Side-chain replacements in a minibinder against a bacterial YdcH family protein

Target, a YdcH family protein: MQVDHHPLALEFPEFKDKIHALKLQDAHFAKLFGEYDEADKAINRAENGVEHMADTALENLKKLRINLKDQLFQLLQNTAQA

Starting minibinder: SEQEAVARRAQRAAEGIDDPSLRQMLQQIIAALAASGKLGLLQLVLRFVEREVEDDEERRARQQHHHQ

Modelled complex:
Amino acid sequence: MQVDHHPLALEFPEFKDKIHALKLQDAHFAKLFGEYDEADKAINRAENGVEHMADTALENLKKLRINLKDQLFQLLQNTAQA
Amino acid sequence: SEQEAVARRAQRAAEGIDDPSLRQMLQQIIAALAASGKLGLLQLVLRFVEREVEDDEERRARQQHHHQ
């Protein structure tokens, strides 16, 4: 049984194509995306019961995921063609 | 232990972050992950912290030198 994860393209559907392009073209964006993806997967494993994580550790990891999401959003806005 | 060593490196690196809110959040995350024995996630956080410190230092250096 899987709990839904937070893929970045579902969080920002209006930037779906730009996310894909930047992952391939911008090393800084790709590193941040990878960190976001790793954090999201770890959260999902803990919430699905696949891997044990203390409640306080899980809360703090969710805060890290939010910070990474915000940084990725700023990059998506700042590198928009408009 | 290895978890303690990674956590000490990460805490030391986090001291170089200028944003006090981010620094405090990271110090709390590192402590929680070290207490849980989550080495892989500690290493993720260490990579994140070291990158943030490098980005902050690069940004400050650019602000001190005007580009022509």

All structures and outcomes here are predictions from a structural model, plausible but not checked by experiment.

Round 1 makes the replacement Phe48→Trp in the starting binder, the first template. Phe48, in helix 3, rests against the target's Leu64 and Leu68. The modelled interaction gets much weaker. The variant has no reliable placement on the target, possibly because the larger indole ring does not fit beside these leucines. The template keeps Phe48.

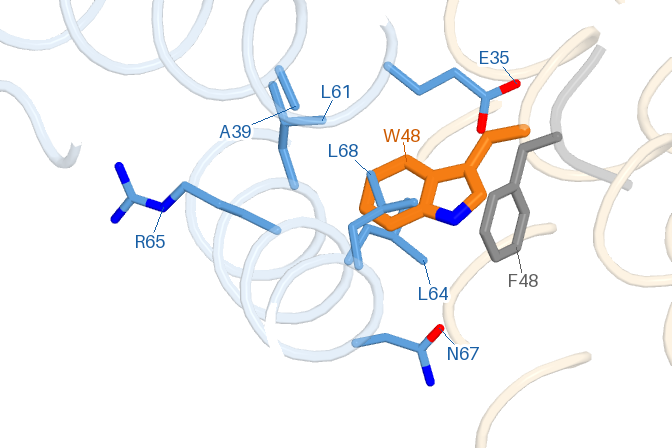
Phe48→Trp, with the old side chain in gray, the new one in orange and target residues, including Leu64 and Leu68, in blue. Throughout, dashed lines are the polar contacts of just the one model drawn; the text goes by what most predictions agree on, which may be fewer bonds.

Round 2 tries Gln3→Ala in binder helix 1, where the glutamine has no lasting contact with the target. The variant is more likely to bind, by the model, and becomes the template. Alanine makes no steady contact either, so the interface does not explain the gain, though alanine's preference for helices may help the fold.

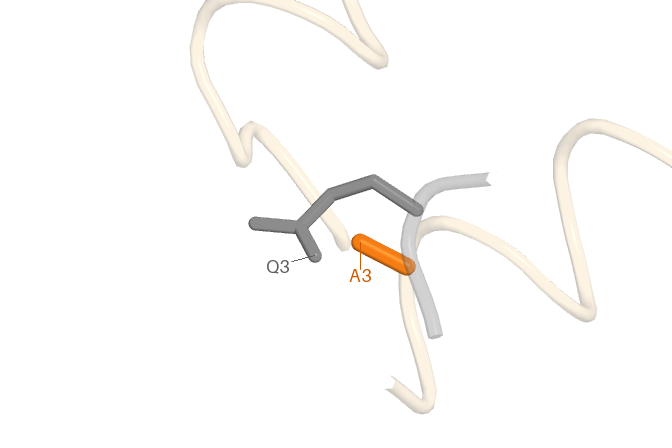
Gln3→Ala, with no target residue near enough to draw.

Round 3 tests Leu44→Lys in helix 3. The leucine lies against the target's Glu35, Glu38 and Ala39. By the model, binding becomes far less likely, and no dependable complex emerges. Lysine might seem suited to the glutamates, but their carbon stems and the alanine probably offer a nonpolar surface that leucine covers better. Leu44 stays.

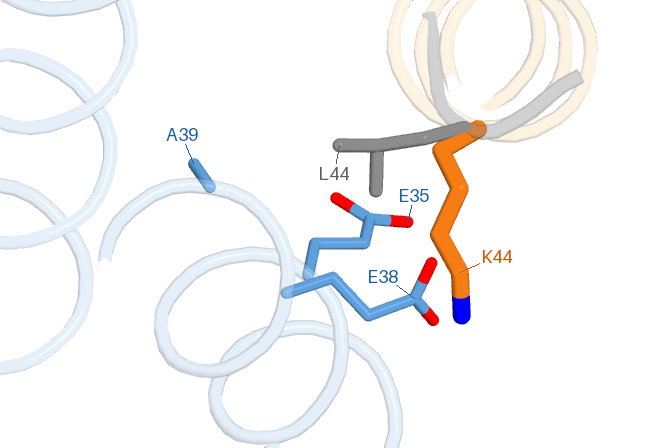
Leu44→Lys, laid onto the template's pose, beside target Glu35, Glu38 and Ala39.

Round 4 brings Asp19→Ser to a binder loop position with no steady target contact. The modelled interaction is essentially unchanged. Serine also finds no partner, which probably explains why losing the charge matters little. The template stays as it is.

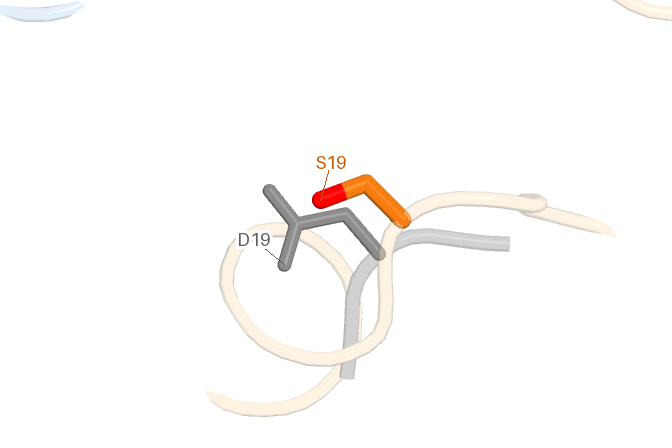
Asp19→Ser, with no target residue within drawing range.

Round 5 makes Gln of a helix 3 residue that hydrogen-bonds to the target's Gln71: Glu52→Gln. The modelled interaction gets much stronger, and this variant becomes the template. Glutamine keeps that bond. Nearby, binder Arg51 now packs against target Glu35, and binder Asp55 both touches and hydrogen-bonds to target His28. A neutral amide may be cheaper to shield from water than a carboxylate, letting this end of the helix settle closer.

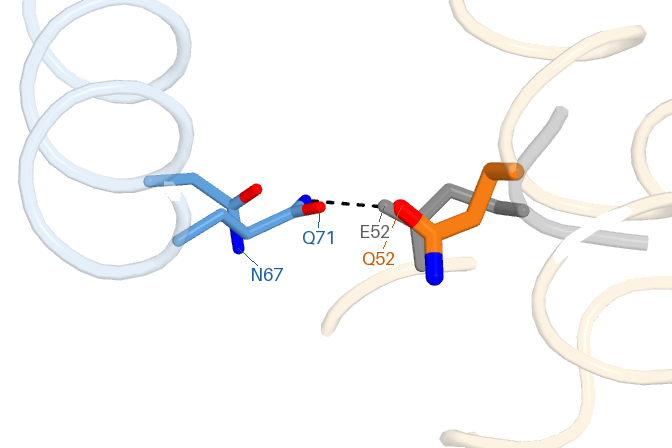
Glu52→Gln beside target Asn67 and Gln71.

Round 6 tries Ile29→Leu in helix 2, where isoleucine touches the target's Asn60 and Leu64. The variant is less likely to bind, by the model. Leucine meets target Ala57, Asn60 and Leu61, and binder Met25 also reaches Asn60, but binder Asp55 loses its hold on target His28. The different branching may shift the binder enough to undo that distant contact. The template keeps Ile29.

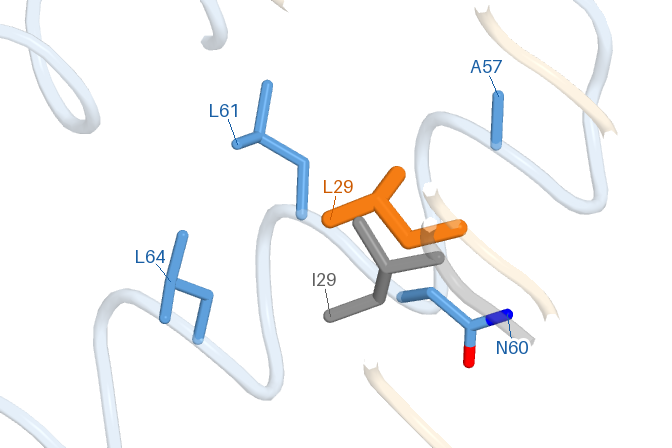
Ile29→Leu among target Ala57, Asn60, Leu61 and Leu64.

Round 7 tests Phe48→Val. In the current template the ring contacts the target's Glu35, Leu64 and Leu68. The modelled interaction holds about level. Valine touches only Glu35, which suggests that the ring is dispensable and that this site accepts a smaller side chain more readily than a larger one. The replacement is not carried forward.

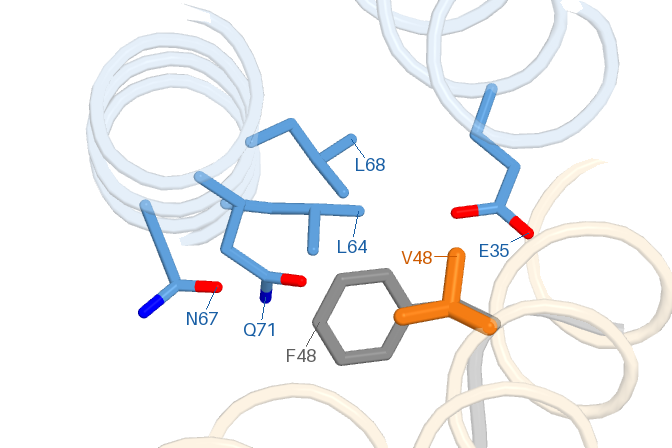
Phe48→Val near target Glu35, Leu64 and Leu68.

Round 8 combines Leu22→Ala + Leu41→Phe + Arg47→Trp. Leu22, in helix 2, grazes target Asn67. In helix 3, Leu41 sits against target Ala42, Met53 and Leu61, and Arg47 forms a salt bridge with target Glu38. The model finds this variant far less likely to bind and cannot place it with confidence. Crowding at position 41 and the loss of a charge pair are both plausible causes, but neither is isolated. All three replacements are dropped.

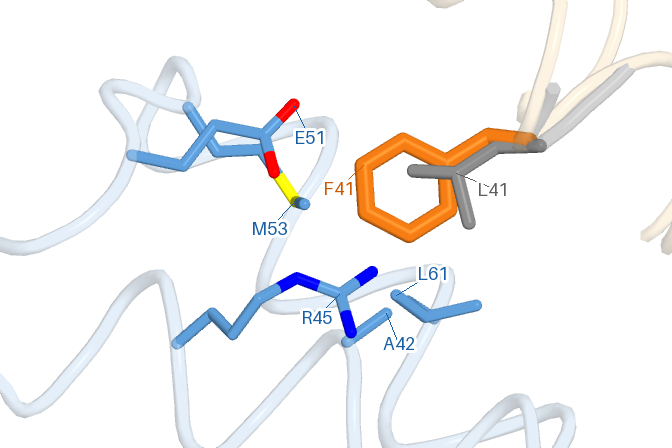
Leu41→Phe, laid onto the template's pose, near target Ala42, Met53 and Leu61.

Round 9 makes Arg51→Gln in helix 3. The arginine lies along the target's Leu32 and Glu35, pairs its charge with that glutamate and hydrogen-bonds to target Gln71. The modelled interaction weakens. Glutamine gives up these contacts and only leans on target His28, probably because it lacks both the reach and the positive charge. Arg51 stays.

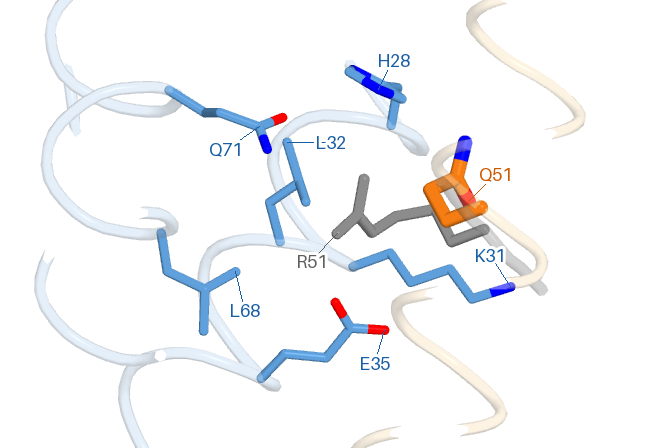
Arg51→Gln with target His28, Leu32, Glu35 and Gln71.

Round 10 joins Leu22→Tyr + Met25→Glu + Gln52→Asn. Leu22 brushes target Asn67, Met25 in helix 2 rests on target Lys63, and Gln52 hydrogen-bonds to target Gln71. The modelled interaction becomes much weaker, with no trustworthy bound arrangement. Tyrosine adds bulk, glutamate puts a charge in place of a nonpolar contact, and asparagine shortens the amide's reach, so any of them could be responsible. The template is unchanged.

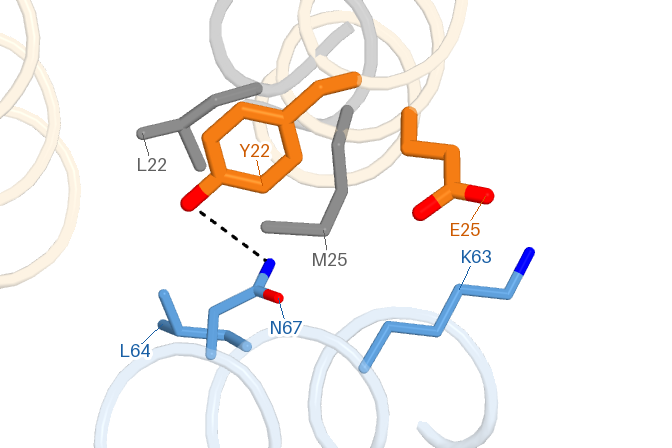
Met25→Glu and Leu22→Tyr near target Lys63, Leu64 and Asn67.

Round 11 tries Leu26→Val in helix 2, where the leucine only just reaches target Leu64. Binding is about as likely as before, by the model. The shorter valine has no steady contact, suggesting that this light touch contributes little. The template keeps Leu26.

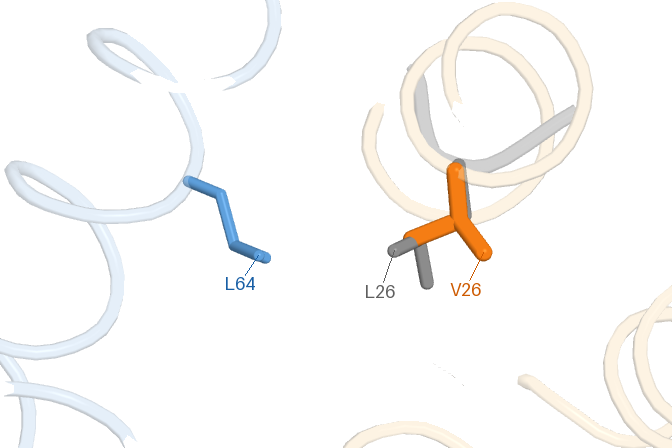
Leu26→Val beside target Leu64.

Round 12 tests Ala32→Ile, farther along helix 2, where alanine skims the target's Ala57 and Asn60. There is no appreciable change in the modelled interaction. Isoleucine packs against target Thr56 and Ala57, so there seems to be room here but little reward for filling it. Ala32 stays.

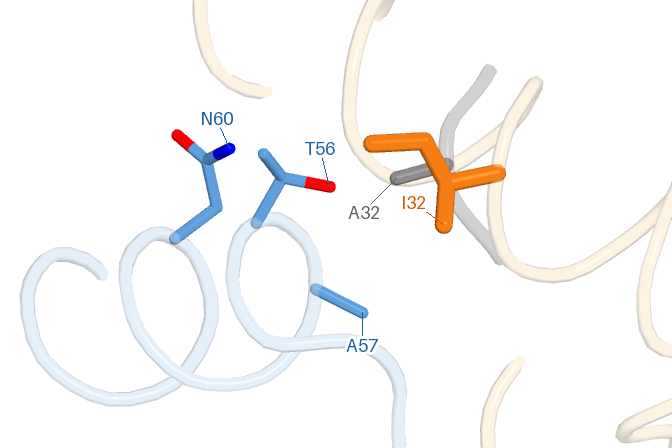
Ala32→Ile beside target Thr56, Ala57 and Asn60.

Round 13 combines Met25→Tyr + Ile29→Gly + Arg51→Tyr. Met25 touches target Lys63, Ile29 touches target Asn60 and Leu64, and Arg51 engages target Leu32, Glu35 and Gln71. The variant is much less likely to bind, by the model, and has no well-defined position on the target. Glycine removes a packing side chain and may loosen helix 2, while tyrosine cannot replace arginine's salt bridge, though the effects cannot be separated. None is kept.

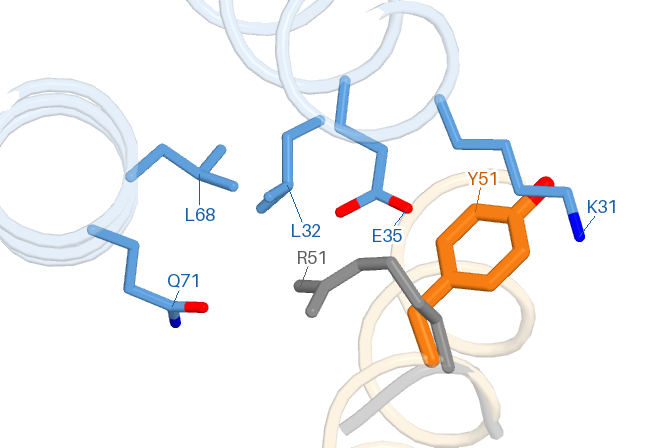
Arg51→Tyr, laid onto the template's pose, near target Leu32, Glu35 and Gln71.

Round 14 makes Arg51→Lys alone, again at the residue spanning target Leu32, Glu35 and Gln71. The modelled interaction weakens sharply, and no reliable complex is predicted. Positive charge is apparently not enough, and arginine's longer reach and flat, hydrogen-bonding guanidinium group may be what counts. The contacts do not explain why lysine fares worse than glutamine. The template retains Arg51.

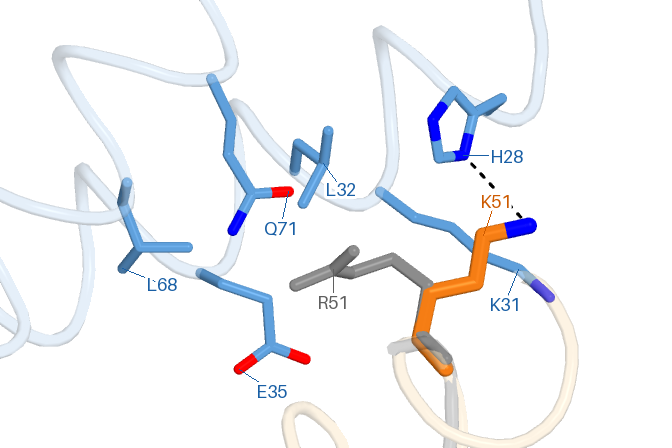
Arg51→Lys with target Leu32, Glu35 and Gln71.

Round 15 joins Ile29→Leu + Phe48→Val + Glu57→Ala. Ile29 contacts target Asn60 and Leu64, Phe48 contacts target Glu35, Leu64 and Leu68, and Glu57 in helix 3 has no steady partner. The modelled interaction gets stronger, and the variant becomes the template. Leu29 meets target Ala57, Asn60 and Leu61, and Val48 meets target Glu35 and Leu64. Binder Leu22, Met25 and Leu26 gain packing against target Asn67, Asn60 and Leu64, respectively. Binder Leu44 leaves target Ala39, and binder Arg51 stops packing against target Glu35 but keeps the salt bridge.

On its own, Leu29 is unfavorable and Val48 is neutral. Together, the smaller valine may let helix 2 settle closer with leucine in place. Glu57→Ala is never tested alone, however, and could also account for the gain.

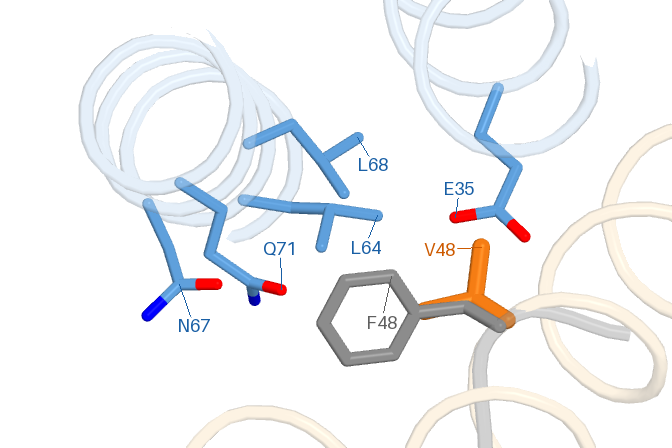
Phe48→Val with target Glu35, Leu64, Asn67 and Leu68.

Round 16 tries Leu22→Met + Gly37→Pro + Asp55→Glu. Leu22 now rests on target Asn67, Gly37 sits in a loop without steady target contact, and Asp55 in helix 3 touches and hydrogen-bonds to target His28. By the model, binding is less likely. Met22 only grazes target Asn67 and Gln71, Pro37 has no steady partner, and Glu55 keeps the hydrogen bond but loses the packing. Binder Ala32 and Arg51 gain packing against target Thr56 and Glu35, respectively, apparently too little to compensate. Looser contacts or a loop strained by proline could be the cause. The template is unchanged.

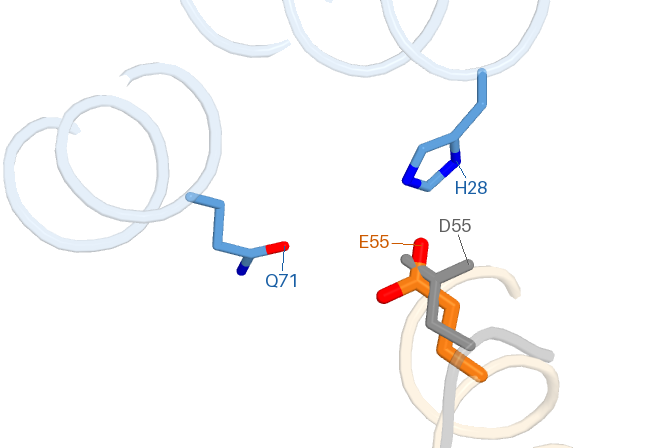
Asp55→Glu beside target His28 and Gln71.

Round 17 tests Leu29→Arg, where the leucine nestles against the target's Ala57, Asn60 and Leu61. The modelled interaction gets far weaker, and the binder's placement becomes uncertain. A long, charged side chain probably cannot be buried in this largely nonpolar patch. Leu29 stays.

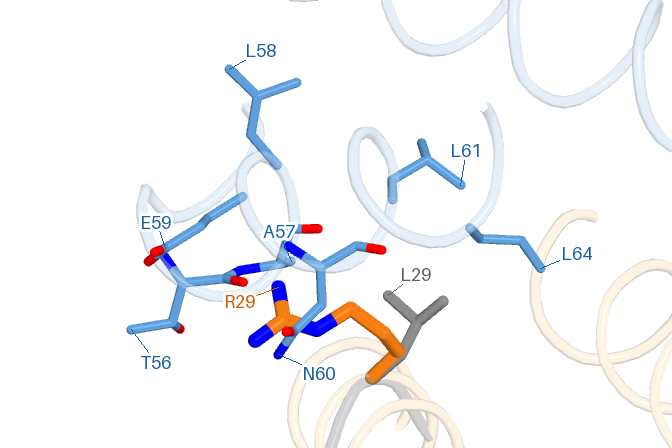
Leu29→Arg, laid onto the template's pose, among target Ala57, Asn60, Leu61 and Leu64.

The best design overall is the template from round 15, carrying Gln3→Ala + Ile29→Leu + Phe48→Val + Glu52→Gln + Glu57→Ala. By the model, it is far more likely to bind than the start, and its interface is predicted with confidence.

Its sequence: SEAEAVARRAQRAAEGIDDPSLRQMLQQLIAALAASGKLGLLQLVLRVVERQVEDDAERRARQQHHHQ

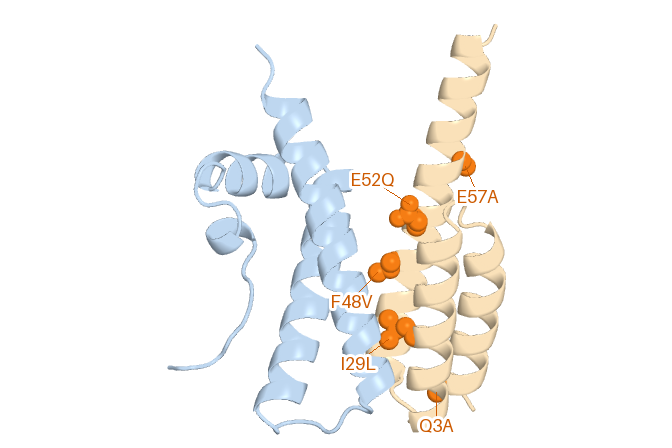
The whole final complex, with the target in pale blue, the binder in pale orange and the side chains that differ from the start as orange spheres.

The predictions favor a binder that lays nonpolar side chains from helices 2 and 3 along this target's helices. Binder Leu22, Met25, Leu26, Leu29 and Ala32 cover the target face from Ala57 to Asn67, while binder Leu41, Leu44 and Val48 meet target Ala42, Glu38, Glu35 and Leu64. Position 29 suits a branched aliphatic residue, with leucine favored only in the company of Val48 and Ala57 in the binder. Position 44 prefers leucine to lysine, and position 48 accepts valine or phenylalanine.

Around this core, the predictions favor specific polar partners, most clearly arginine at binder position 51 for target Glu35 and Gln71, and neutral glutamine at 52 for target Gln71. The best design also pairs binder Asp55 with target His28, binder Arg47 with target Glu38 and binder Lys38 with target Glu51, although no single replacement tests these. The model argues against positive charge at binder positions 29 and 44, tryptophan at 48, and exchanging Arg51 for glutamine or even lysine.